Binder substitutions against the toxin ParE1/3/4 from Sphingomonadales

Target sequence: MAHIVRSPAARRDTIEIWRYVAQHDRTAADRLVRLFDSKLTMLRDEPLVGSPRPELATGLRSFVVGRYTLFYCPTGHGIELVRILHAARDIGSEQF

Starting binder, the first parent: DNISDKEYFIIRANVAFYRFSKKGGKSRKEFFSYLAKYFSEQDDYEDFSKYPSEAIDLYDDFFKKQ

A model of the two together, with the target as the first chain:
Amino acid sequence: MAHIVRSPAARRDTIEIWRYVAQHDRTAADRLVRLFDSKLTMLRDEPLVGSPRPELATGLRSFVVGRYTLFYCPTGHGIELVRILHAARDIGSEQF
Amino acid sequence: DNISDKEYFIIRANVAFYRFSKKGGKSRKEFFSYLAKYFSEQDDYEDFSKYPSEAIDLYDDFFKKQ
């Protein structure tokens, strides 16, 4: 069965994003996390849909969701979510 | 830290509950079974039993609209 493994960093990113949005609108924060889950489910089943990002880390791919980018690696059994970062951030390889 | 783990559980359990309700889920017992399956399939949490009162509150808040 295909899996979504979420790194410790990605779990912290999820909390931080939820907190940031929830300060303003808790319903919007919950919807955003549901949207991440929906897209991660799609990526689990079709891991090559995202854009390759080898300049950041070997095997890394990205997929934009609203103002955020999901960074993940395909595995033999689905994907590993590595980070969720705001799309406007200056992203370096040290993030991975 | 325990606060971050609890918060992460609540955030993710809300996703599970939403999916459970969209599939026509009806009872507290069905939700708890769904929740256990959801976390085991996501390989995300290994022990959701740490937060049983939070799971009960999620269910009760939704199905007690009054």

All structures and binding outcomes here are computed rather than measured.

Is Tyr8Arg an upgrade?

Prediction: No, a large downgrade. Tyr8, in the binder's first helix, packs against target Arg11, Thr14 and Ile15. The variant has no reliable pose. Arginine probably fits poorly because it removes the ring and brings positive charge near target Arg11.

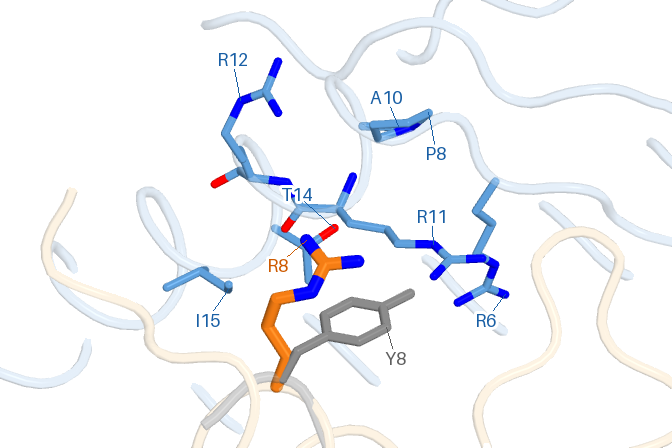
Tyr8Arg laid onto the parent's pose near target Arg11, Thr14 and Ile15, with the old side chain gray, the new one orange and target residues blue. Dashes in these pictures mark polar contacts in a single prediction; the description keeps to bonds found in a majority of the models.

Which binds more tightly, the parent or a variant with Arg12His and Arg19Tyr?

Prediction: The parent. Both arginines lie in the binder's first helix and form salt bridges with target Asp37. The variant cannot be placed confidently. Losing both positive partners of that aspartate is a plausible cause, though the two effects cannot be separated.

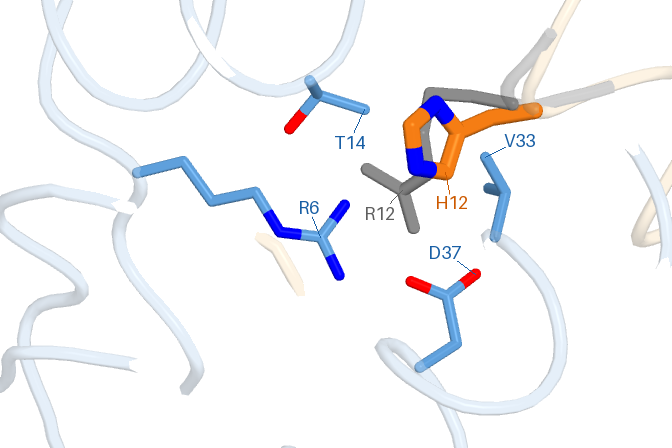
Arg12His with target Arg6, Val33 and Asp37.

Does Tyr8Phe weaken or strengthen the binder's grip?

Prediction: It weakens it. Phenylalanine keeps the ring that lies against target Arg11, Thr14 and Ile15, yet the pose becomes uncertain. The smaller loss than with arginine suggests that both ring and hydroxyl matter, although the parent's contacts show no hydrogen bond for that hydroxyl.

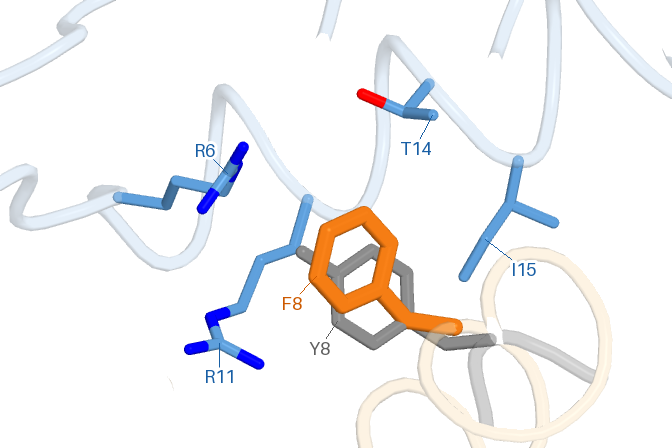
Tyr8Phe with target Arg11, Thr14 and Ile15.

Do Ile11Ala and Arg19Glu together compromise recognition of the target?

Prediction: Yes, severely, and no dependable pose remains. Binder Ile11, in the first helix, covers a hydrophobic patch of target Ile15, Trp18 and Val33, which alanine is probably too small to fill. Glu19 also puts a like charge where arginine paired with target Asp37. Either could contribute.

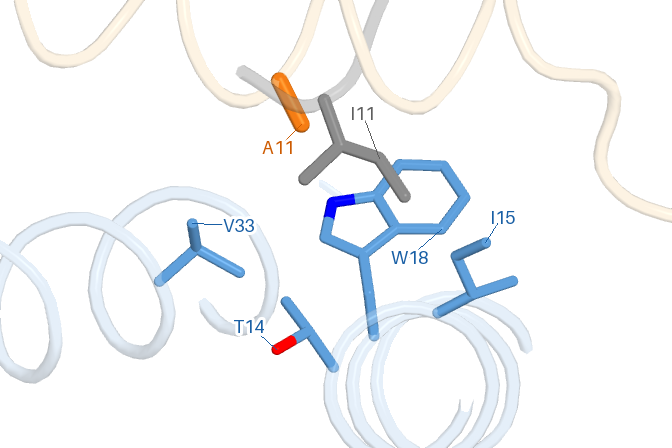
Ile11Ala with target Ile15, Trp18 and Val33.

Is Phe17Leu an upgrade?

Prediction: Yes, and this variant becomes the parent. Neither side chain at this first-helix position touches the target consistently, so the contacts do not explain the gain. Leucine favors helices and may help the binder's own fold.

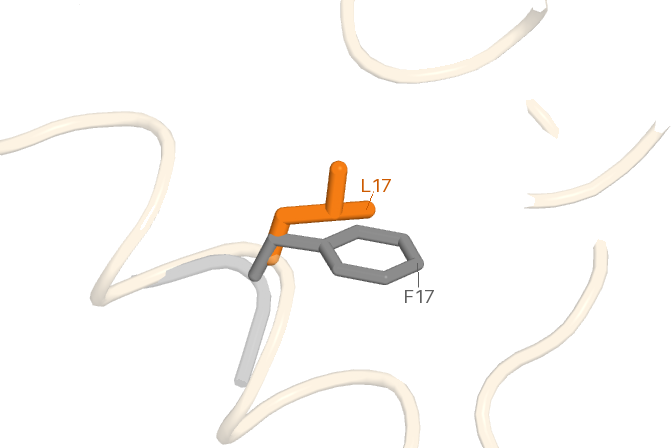
Phe17Leu, with no target residue close enough to be drawn.

Compare the Arg19Glu and Glu41Lys variant with the new parent: which binds more tightly?

Prediction: The parent does. Its Arg19 now only grazes target Asp37, Ser38 and Thr41, while Glu19 brushes Arg34. Position 41, in the binder's second helix, skims target Ala2, His3, Ile4 and Arg44 with either side chain. Binder Val15 also loses its packing on target Asp37. Unfavorable charges near target Asp37 and Arg44 may contribute, but neither substitution is isolated.

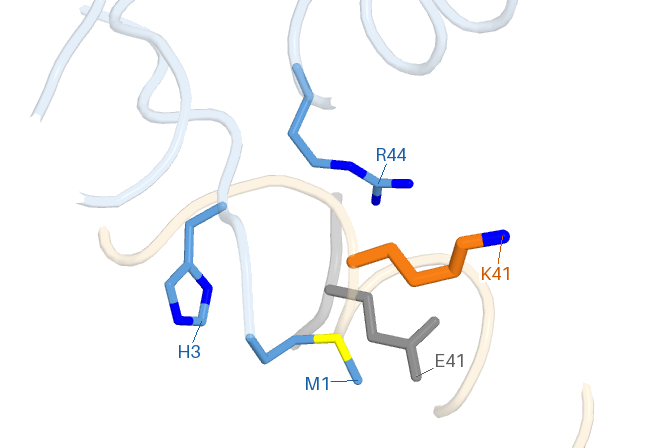
Glu41Lys with target Met1, His3 and Arg44.

Would Tyr8Gln with Tyr18Trp loosen or tighten the binder's hold?

Prediction: It loosens it greatly, leaving the placement unresolved. Glutamine lacks the broad face that Tyr8 sets against target Arg11, Thr14 and Ile15. Farther along the same helix, tryptophan adds bulk where Tyr18 rests on target Arg34. The earlier results make position 8 a suspect, without clearing Trp18.

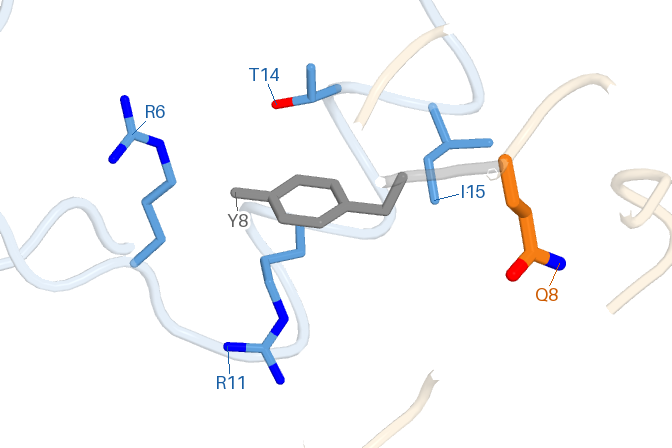
Tyr8Gln with target Arg6, Arg11, Thr14 and Ile15.

Does pairing Tyr8Gln with Asp43Gln compromise recognition?

Prediction: Yes, badly, with no trustworthy pose. Besides losing the Tyr8 ring, the binder gives up a loop aspartate that forms salt bridges with target Arg6 and Arg11 in this parent. Neutral glutamine cannot supply that charge pairing, so both losses may count.

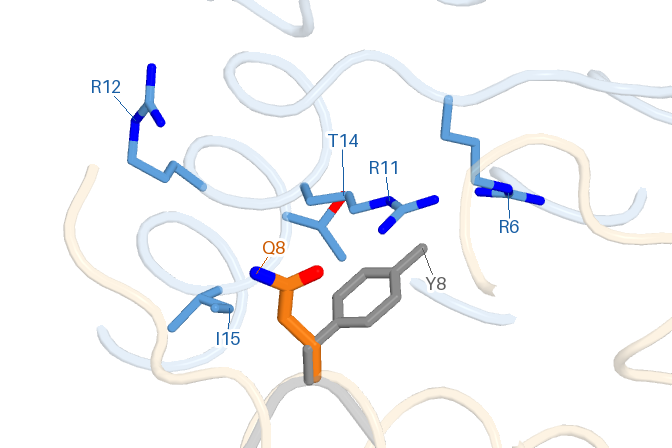
Tyr8Gln laid onto the parent's pose near target Arg11, Thr14 and Ile15.

Is Asp44Leu an upgrade?

Prediction: Yes, and it is carried forward. Asp44, in the binder's third helix, packs on target Val5 in this parent, with no salt bridge. Leu44 instead packs on target Arg6, whose long carbon stem may suit a nonpolar neighbor.

The pose also shifts. Binder Arg12 gains packing on target Val33 as binder Ile11 loses it, and binder Val15 moves from target Asp37 to Asp30. Binder Asn14 loses its hydrogen bond to target Asp30, and binder Arg19 approaches the like charge of target Arg34. The gain may reflect this whole rearrangement.

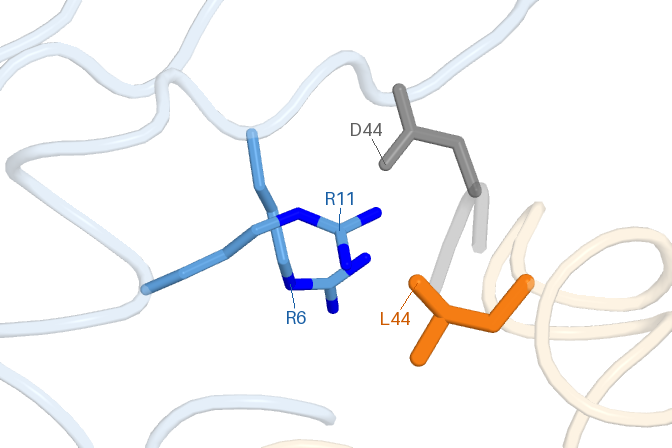
Asp44Leu with target Arg6 and Arg11, the old binder laid onto the new pose.

Which holds the target more tightly, this parent or a variant with Glu7Asp and Ile11Glu?

Prediction: The parent, by far. In the binder's first helix, Glu7 forms a salt bridge with target Arg19, and Ile11 packs on target Ile15 and Trp18. The variant finds no convincing pose. Aspartate may be too short for the bridge, while glutamate puts charge on a hydrophobic patch.

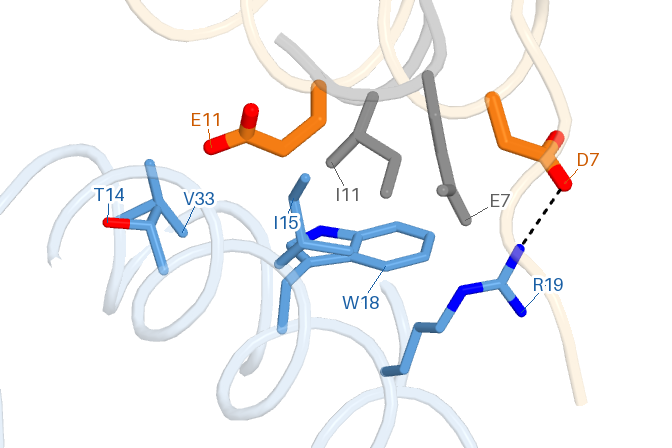
Ile11Glu and Glu7Asp with target Ile15, Trp18 and Arg19.

Does Glu7Val weaken or strengthen the grip?

Prediction: It weakens it sharply. Val7 packs on target Ile15, but the packing and salt bridge that Glu7 makes with target Arg19 are gone. A small hydrophobic contact appears to be a poor trade for that charge pair.

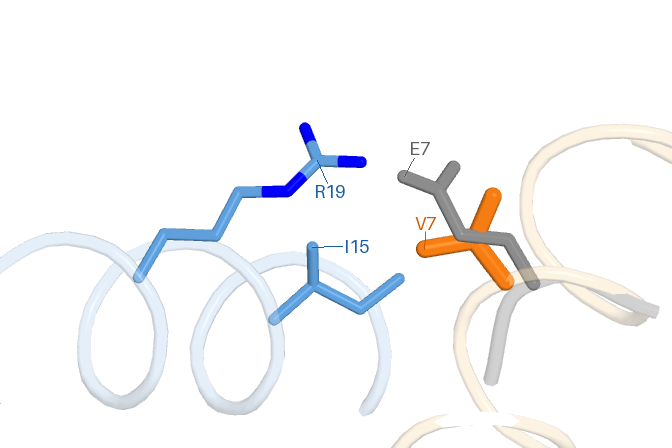
Glu7Val with target Ile15 and Arg19.

Does Arg12Ile compromise recognition?

Prediction: Yes, heavily. Binder Arg12 packs on target Val33 and forms a salt bridge with Asp37, despite lying near the positive Arg6. Ile12 only grazes target Arg6 and Val33. The arginine's reach and charge seem to outweigh any repulsion.

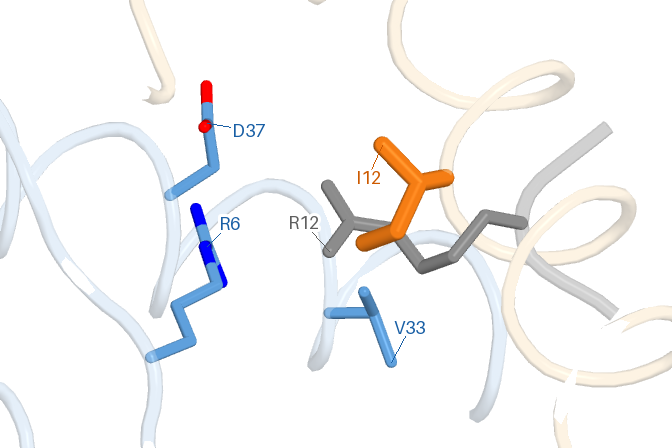
Arg12Ile with target Arg6, Val33 and Asp37.

Are Ser4Gln and Ile11Leu together an upgrade?

Prediction: Yes, and both pass into the parent. Ser4, early in the binder's first helix, hardly reaches target Ile15. The longer Gln4 hydrogen bonds to the backbone of target Pro8 and to target Arg12, on which it also packs. Leu11 keeps the hydrophobic contacts with target Ile15 and Trp18. The new bonds could explain the gain, but neither substitution is tested alone.

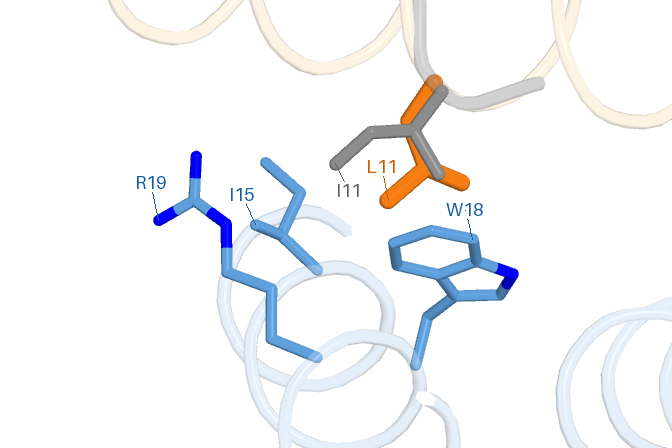
Ile11Leu with target Ile15, Trp18 and Arg19.

Compare the Glu41Leu variant with the updated parent: which binds more tightly?

Prediction: The parent, by a wide margin. Binder Glu41 makes only glancing contact with target Arg44, yet leucine leaves the pose in doubt. So light a contact does not explain the loss, though negative charge may help near this basic surface.

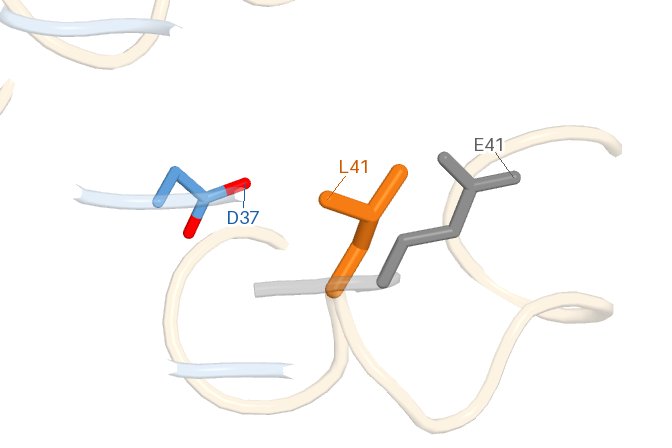
Glu41Leu with target Asp37.

Would Asn14Trp loosen or tighten the binder's hold?

Prediction: It loosens it considerably, and no clear pose emerges. Asn14, in the binder's first helix, hydrogen bonds to target Arg26 through its backbone. Tryptophan retains that backbone, so its bulk may be what disrupts the close approach.

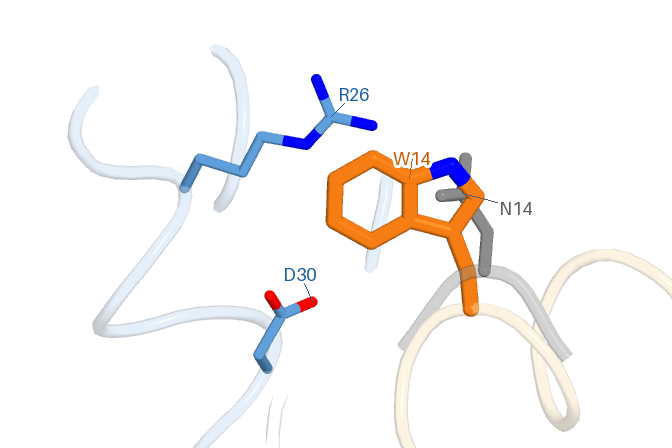
Asn14Trp with target Arg26 and Asp30.

Does Asp47Lys compromise recognition?

Prediction: Yes, severely. Asp47, in the binder's third helix, forms a salt bridge with target Arg11. With lysine, the binder has no credible placement, probably because attraction has turned into repulsion.

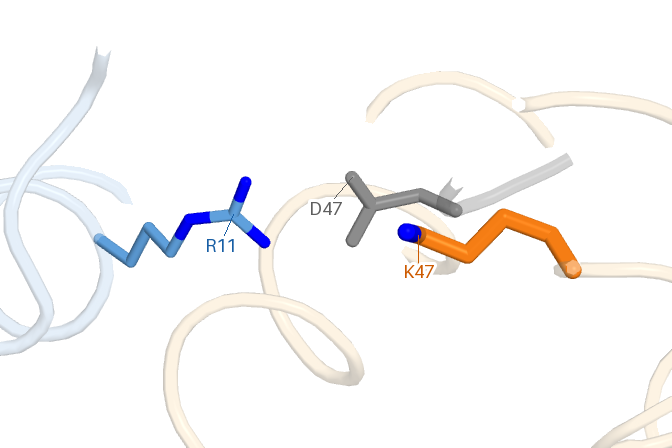
Asp47Lys laid onto the parent's pose beside target Arg11.

The best design carries Ser4Gln, Ile11Leu, Phe17Leu and Asp44Leu. It has a confidently modelled interface and is predicted to bind far better than the starting binder.

Final sequence: DNIQDKEYFILRANVALYRFSKKGGKSRKEFFSYLAKYFSEQDLYEDFSKYPSEAIDLYDDFFKKQ

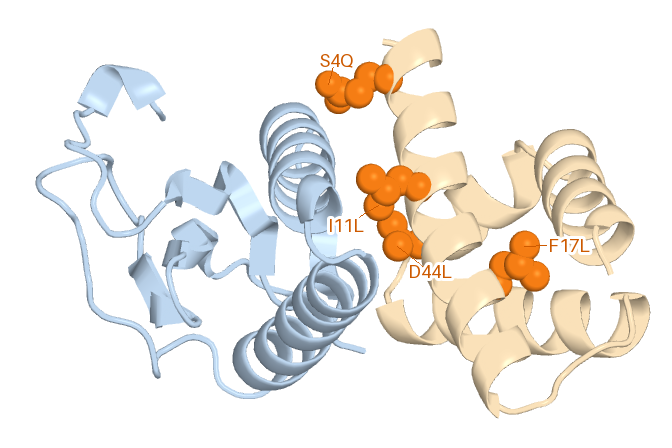
The final complex, with the target pale blue, the binder pale orange and side chains that differ from the start as orange spheres.

What does this target want from a binder?

The predictions favor a first helix with tyrosine at position 8 against target Arg11, Thr14 and Ile15, and a hydrophobic side chain such as leucine at 11 against target Ile15 and Trp18. Around these, they favor three salt bridges: binder Glu7 to target Arg19, binder Arg12 to target Asp37, and binder Asp47 to target Arg11.

They also favor binder Leu44 against target Arg6, Leu17 away from the interface and, with less certain credit, Gln4 reaching target Pro8 and Arg12. In the final model, binder Tyr38 hydrogen bonds to target Asp37, binder Gln42 to target Arg6 and Thr41, and binder Asp43 pairs with target Arg44, though none is tested alone.

The predictions argue against replacing binder Tyr8, even with phenylalanine, removing or reversing the charges in those three bridges, and placing tryptophan at 14 or leucine at 41. Small or charged side chains at 11 also look unfavorable, although that evidence comes only from paired substitutions.